Mutating a minibinder against a single-stranded DNA-binding protein

The starting design is a 76-residue helical minibinder that sits across a strand and a helix of its target, the single-stranded DNA-binding protein of Priestia aryabhattai. Every structure and outcome here is a prediction, with no binding measurements behind it.

Target sequence, possibly a single domain: MAIITVCGNVGNAEFRYSPNGHPVLTVSIADKRWNFKDEKEETYWIRAVWFGERAEKLANSIPKAKVISVTGKEAYKIYEGKIDRSIDPLDHTILQFKANDDTSPRNDTNQQQEESYPPPSDKDIPFL

Starting design: GPLSYAERILKKYKNQIPKKQLRNFKKEIKLLKKVSFSKKDRRKIGRAMRRAKRKEKKYPFAAAALIISGAMNILN

Predicted structure:
Amino acid sequence: MAIITVCGNVGNAEFRYSPNGHPVLTVSIADKRWNFKDEKEETYWIRAVWFGERAEKLANSIPKAKVISVTGKEAYKIYEGKIDRSIDPLDHTILQFKANDDTSPRNDTNQQQEESYPPPSDKDIPFL
Amino acid sequence: GPLSYAERILKKYKNQIPKKQLRNFKKEIKLLKKVSFSKKDRRKIGRAMRRAKRKEKKYPFAAAALIISGAMNILN
């Protein structure tokens, strides 16, 4: 069992009720790590998953986070050469909130902002 | 009805729901409107609507999800 703390940008957040009626909040977090050999930053995605009443309550706050810190039990699996990392949270801290979408939209011709936050795969959520 | 209520939640609280999930919820509602639910299943969705109304003010994301996820799970 590894207890880790991951601090990073929130990518995607999804809240659903499982077929058994359990609330599930799933959040992707950009785990940025410095590669000392190549002297560059590398980003690894990790999926944080909350269940039950905590998930239901946190669905109103964590999806609004821009930057979050999560401490919890790390797990991963390797499937067809890909690492699917997850964290079972023990604690979290919202370090920064997203800007309000009600701020006037800029007439910005650059539409590539959404590509800088790759979405997690919805199909691989382990709560089913 | 419950699906129309869920649409109103999504419109009223759009700034509190992640954009990708808002789009997915809208697609799911369109699908669900085409389904002929049984009497038993309509009662389940009605109960989810009552729970959603109690949660709307404090937890609008959960309120929408209760109805939409509940109805989608019945299709399984």

The binder's helix 4 lays F61, A62, A65, L66, S69 and N73 along the target's F15 to P19 stretch, which P18 and Q21 of the binder approach from the A13 end. Binder residues K55, K58 and Y59 meet the target helix at E56, K57 and N60. Each candidate is compared with the baseline, the best design so far.

1. Q: What does F61Y, an added hydroxyl in helix 4, do? A: By the model, it makes the design far more likely to bind. The ring still packs against the target's F15 and A59, and now also hydrogen-bonds to the F15 backbone, probably fixing a greasy contact in place. F61Y enters the baseline.

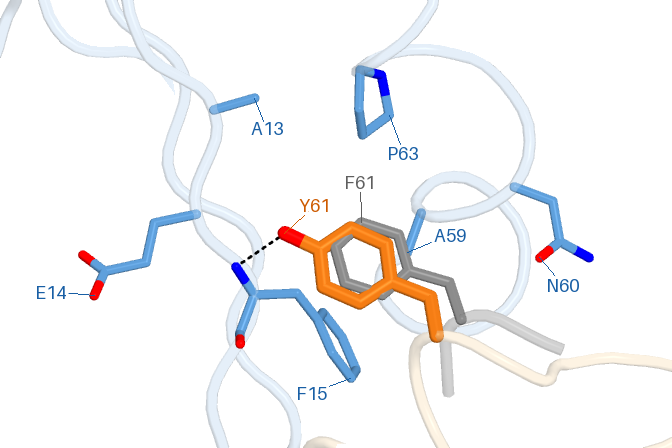
F61Y near target F15 and A59, with the old side chain gray, the new one orange and target residues blue. Throughout, dashed lines are the polar contacts of just the one model drawn; some don't hold up in repeat predictions, and the text doesn't count them.

2. Q: How does A62K, one position along, fare? A: This candidate is less likely to bind, by the model. Lysine keeps alanine's contact with target F15 and adds packing and a backbone hydrogen bond at target E56, but contacts with the target's K57, N60 and P63 are lost elsewhere. The longer side chain may disturb the fit, and A62 stays.

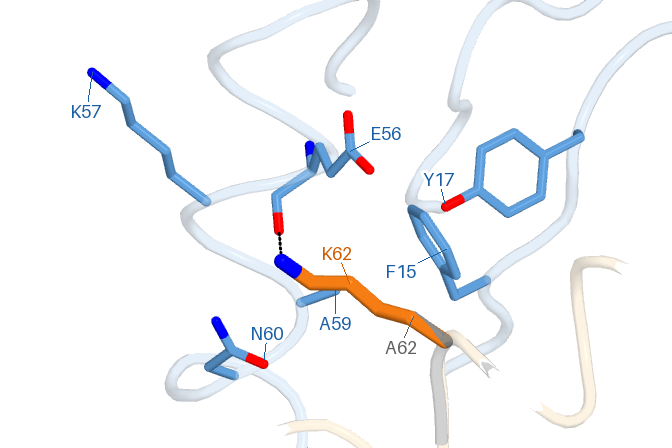
A62K with target F15, Y17 and E56.

3. Q: What follows from S69P, further down helix 4? A: Predicted binding becomes less likely. Serine packs against the target's R16 and Y17 and hydrogen-bonds to the Y17 backbone, whereas proline makes no lasting contact. The salt bridge from binder E28 to target R16 also goes. Proline lacks a hydroxyl and tends to distort helices, and either could explain the loss.

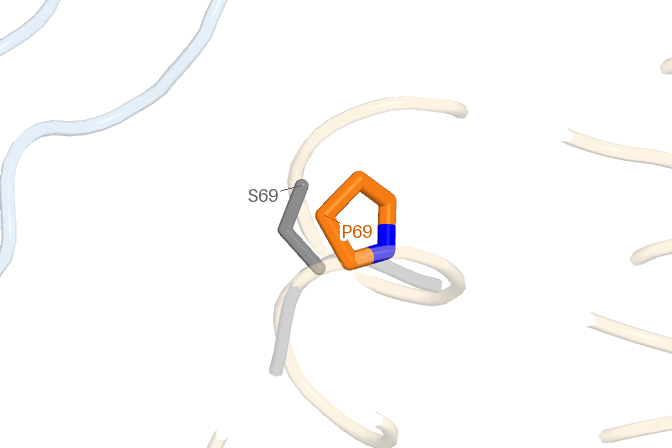
S69P on the binder, with no target residue close enough to be drawn.

4. Q: What about E28G/N73I, in helices 2 and 4? A: The model finds the pair far less likely to bind and cannot place the binder with confidence. Glycine gives up the salt bridge to target R16, and isoleucine's side chain cannot form asparagine's hydrogen bonds to the backbone of target Y17 and S18. Either loss could be responsible.

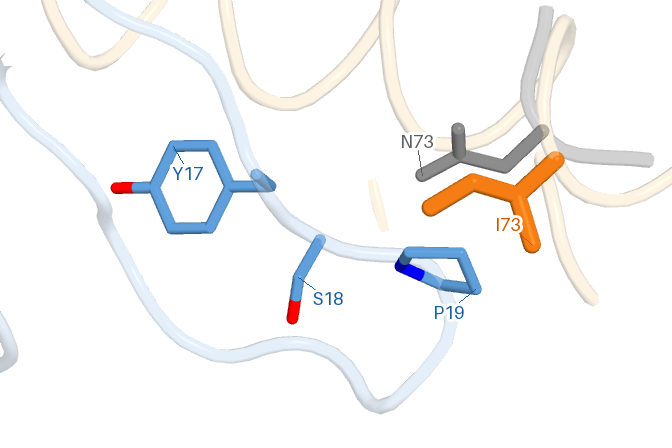
N73I with target Y17, S18 and P19.

5. Q: Does R23K, exchanging positive residues in helix 2, matter? A: The design is about as likely to bind as before, by the model. Neither side chain has a steady hold on the target, so there is probably little to gain or lose. The baseline keeps R23.

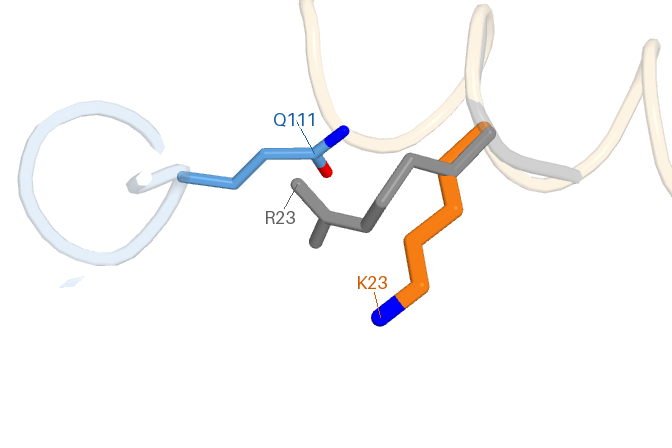
R23K with target Q111.

6. Q: What happens with E28W on its own? A: Binding is far less likely in the prediction, and no reliable pose emerges. A bulky, neutral ring replaces the carboxylate that pairs with target R16. Both candidates lacking E28 fare badly, which suggests that this charge pair matters, although tryptophan's size may also hurt.

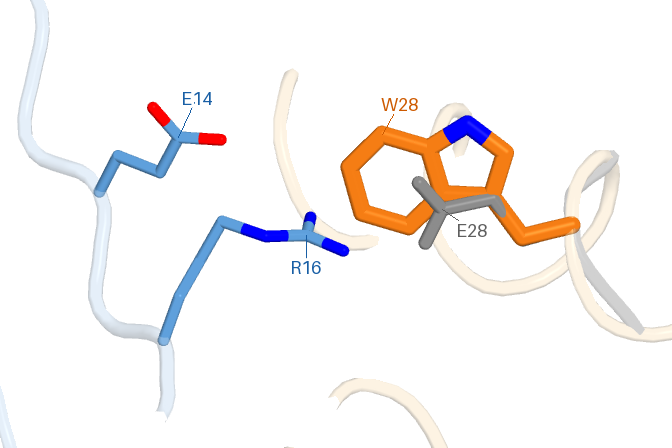
E28W with target E14 and R16.

7. Q: How does P18L, in the loop before helix 2, turn out? A: The model rates it far less likely to bind. Proline rests on the target's A13 and P63, while leucine lies against P63 and K64. The binder shifts, and its Y61 loses the hydrogen bond to target F15. Proline's compact, rigid ring may be what keeps this edge seated.

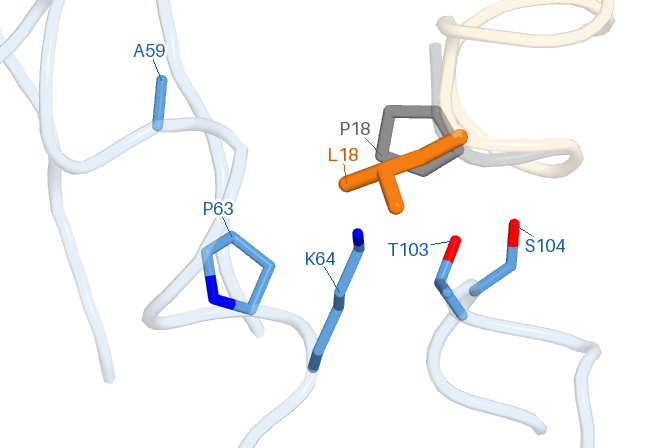
P18L with target A59, P63 and K64.

8. Q: What comes of K55P/Y59R, in helix 3 and the following loop? A: Together they leave the design far less likely to bind, by the model, with its position uncertain. Proline removes a salt bridge to target E56 and may strain the helix. Arginine replaces a ring that lies on the target's E56, K57 and N60. Their separate effects are unknown.

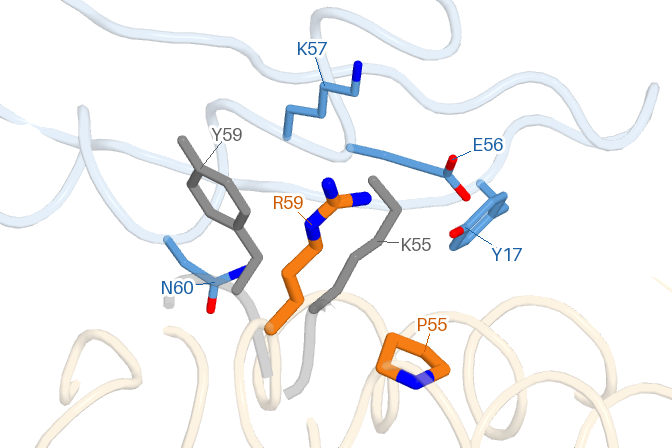
K55P/Y59R with target E56, K57 and N60.

9. Q: What is the effect of Q16L/S69D, in helices 1 and 4? A: The candidate is more likely to bind, by the model. Leucine packs on target K64, where the baseline's glutamine has no steady contact. Aspartate keeps serine's contacts and adds a salt bridge to target R16. Elsewhere, binder Y59 gains a hydrogen bond to target E53, while binder N73 loses one to target Y17. Neither mutation can take sole credit, and both are carried forward.

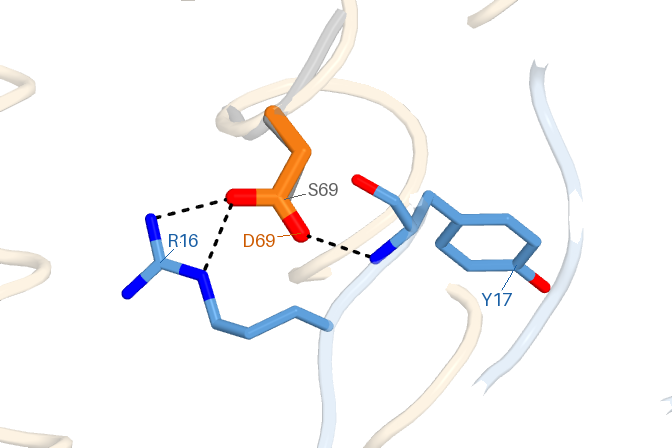
S69D with target R16 and Y17.

10. Q: What does K58E, a charge reversal in helix 3, change? A: The predicted likelihood of binding hardly moves. This position hydrogen-bonds to target N60 through its own backbone, which glutamate does just as lysine did. The baseline is unchanged.

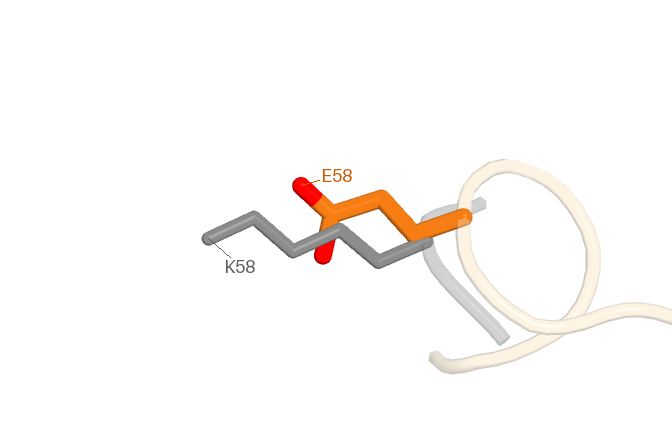
K58E on the binder, with no target residue within drawing range.

11. Q: How about N24E, in helix 2? A: The model makes this one more likely to bind. Asparagine has no stable partner on the target, but glutamate forms a salt bridge with target R16, joining the binder's E28 and D69. That attraction apparently outweighs having the like charge of target E14 nearby. N24E joins the baseline.

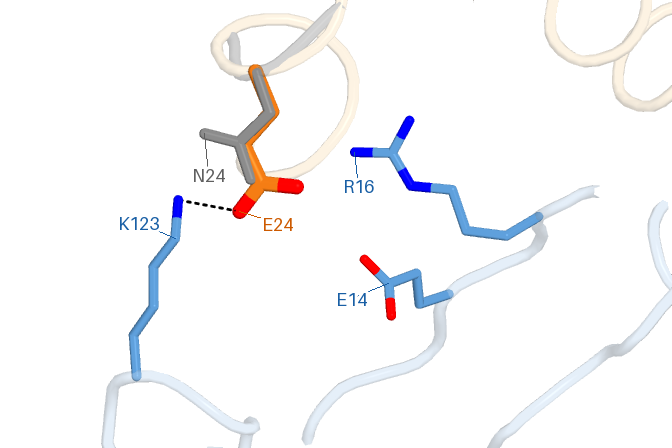
N24E with target E14, R16 and K123.

12. Q: And K58R, which preserves the positive charge? A: By the model, it is neither more nor less likely to bind to any clear degree. The backbone hydrogen bond to target N60 persists. Lysine, glutamate and arginine all perform similarly, so the side chain seems to matter little, and K58 remains.

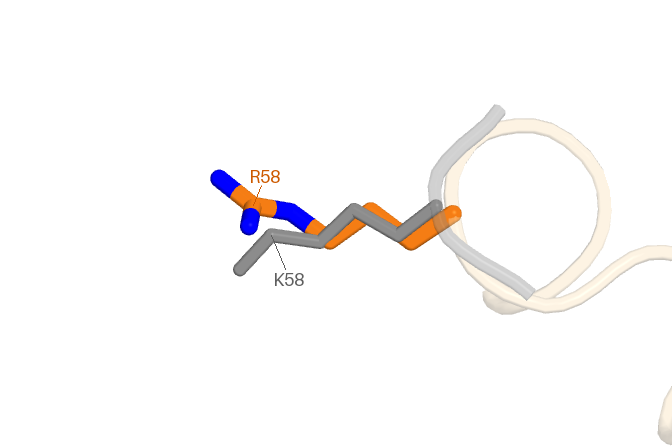
K58R on the binder, with no target residue near enough to appear.

13. Q: What results from Q21T/Y61G, in helices 2 and 4? A: The design becomes far less likely to bind in the model, which finds no convincing placement. Both original residues hydrogen-bond to the backbone of target F15. Threonine may be too short to reach it, and glycine also gives up packing on the target's F15, A59 and P63. The damage cannot be divided between them.

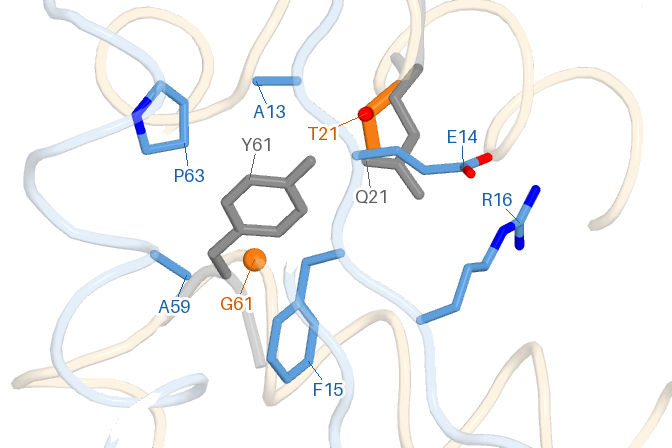
Q21T/Y61G with target E14, F15, A59 and P63.

14. Q: How does the design respond to A62L? A: It is far less likely to bind, by the model, and has no dependable pose. In the baseline, alanine nestles among the target's F15, Y17 and E56. Since lysine also does worse here, limited room is a likelier explanation than polarity.

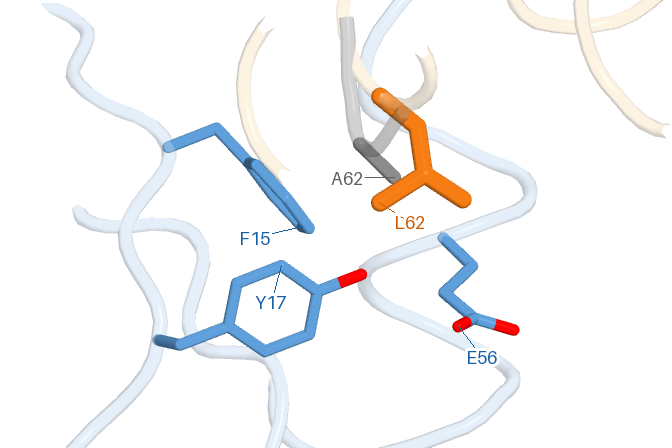
A62L with target F15, Y17 and E56.

15. Q: What does P60K, at the start of helix 4, bring? A: A design far less likely to bind, according to the model, and one it cannot dock confidently. Proline only grazes target N60, so contacts do not explain the drop. It may instead shape the turn that positions the binder's Y59 and Y61.

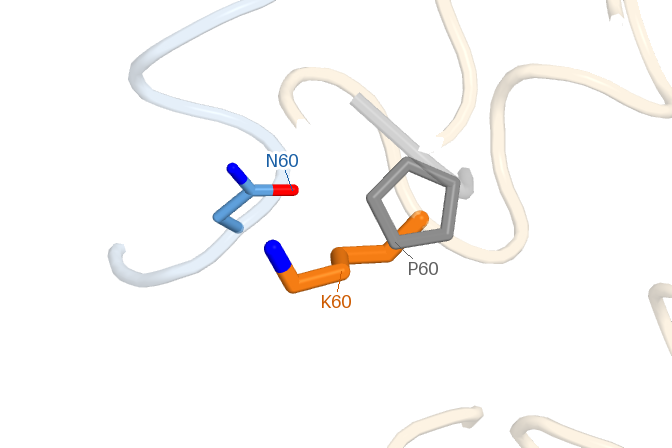
P60K with target N60.

16. Q: Where does L16V/Y61H, two smaller side chains, leave the design? A: Less likely to bind, by the model. Valine touches target N60 instead of K64. Histidine still packs on the target's F15 and A59, but loses P63 and hydrogen-bonds to the backbone of A59 rather than F15. Shorter reach at either position could be the cause, and L16 and Y61 stay.

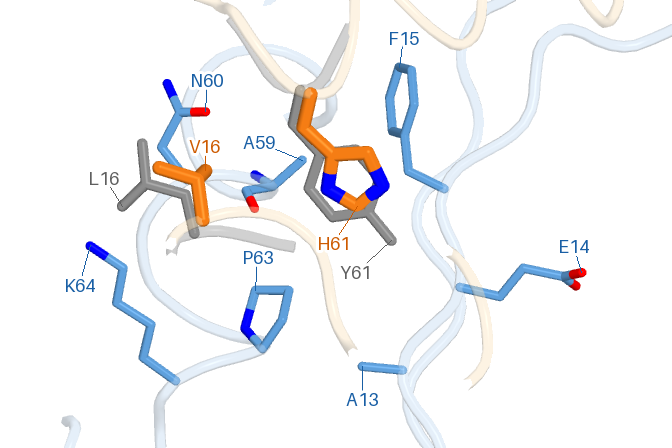
L16V/Y61H with target F15, A59, N60, P63 and K64.

17. Q: What happens when both side chains grow in Q21R/A62H? A: The prediction is that binding is far less likely, with no trustworthy pose. Arginine replaces the glutamine bonded to the backbone of target F15, and histidine puts a ring in alanine's space. The result fits the other enlargements at binder position 62, though Q21R may contribute.

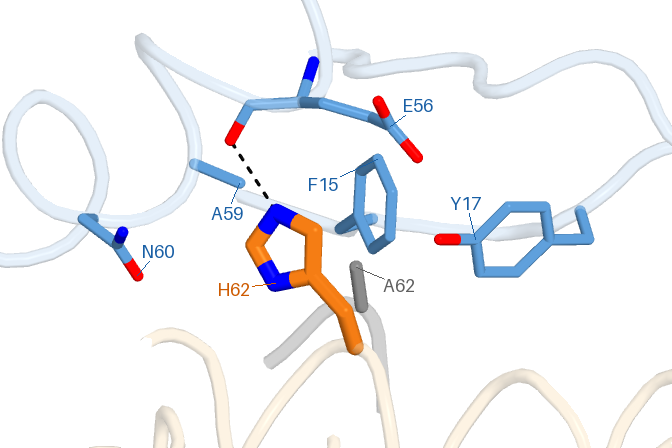
A62H with target F15, Y17 and E56.

18. Q: What does removing two negative charges with E24Q/D69G do? A: The model judges the candidate far less likely to bind. Neither new residue holds steady contact with the target, so two salt bridges to target R16 vanish, along with a hydrogen bond to the backbone of target Y17. Binder Q21 also loses its bond to target F15. Lost charge pairing is a plausible cause, though glycine may also loosen helix 4.

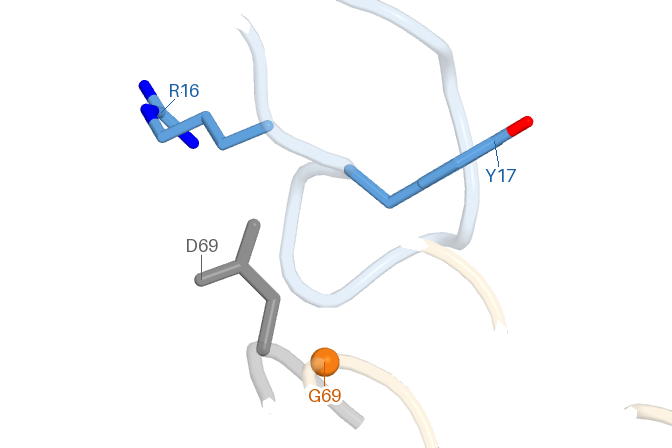
D69G with target R16 and Y17.

The best design overall is candidate 11, carrying Q16L/N24E/F61Y/S69D. By the model, it is far more likely to bind than the starting design, and its interface is confidently predicted.

Final design: GPLSYAERILKKYKNLIPKKQLREFKKEIKLLKKVSFSKKDRRKIGRAMRRAKRKEKKYPYAAAALIIDGAMNILN

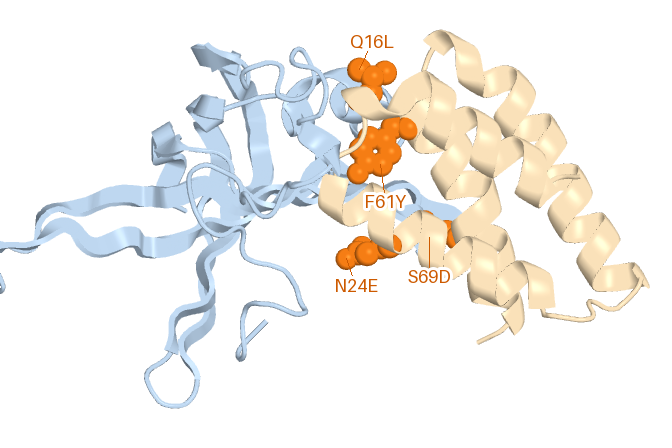
The whole final complex, with the target pale blue, the binder pale orange and side chains that differ from the start as orange spheres.

The predictions favor a binder built around the target's F15, R16 and Y17. At binder position 61, they prefer tyrosine, which both packs on target F15 and hydrogen-bonds to its backbone. Around target R16, they favor acidic side chains at binder positions 24, 28 and 69. Position 62 suits a small residue, and the prolines at 18 and 60 are best kept.

The favored design also has binder Q21 and N73 bonded to the target's backbone, L16 against target K64, and K55 and Y59 on the target helix, although these are only ever changed alongside other mutations. Binder positions 23 and 58 tolerate the substitutions tried. The model argues against adding bulk at 62, placing proline at 69, and stripping away the negative charges that face target R16.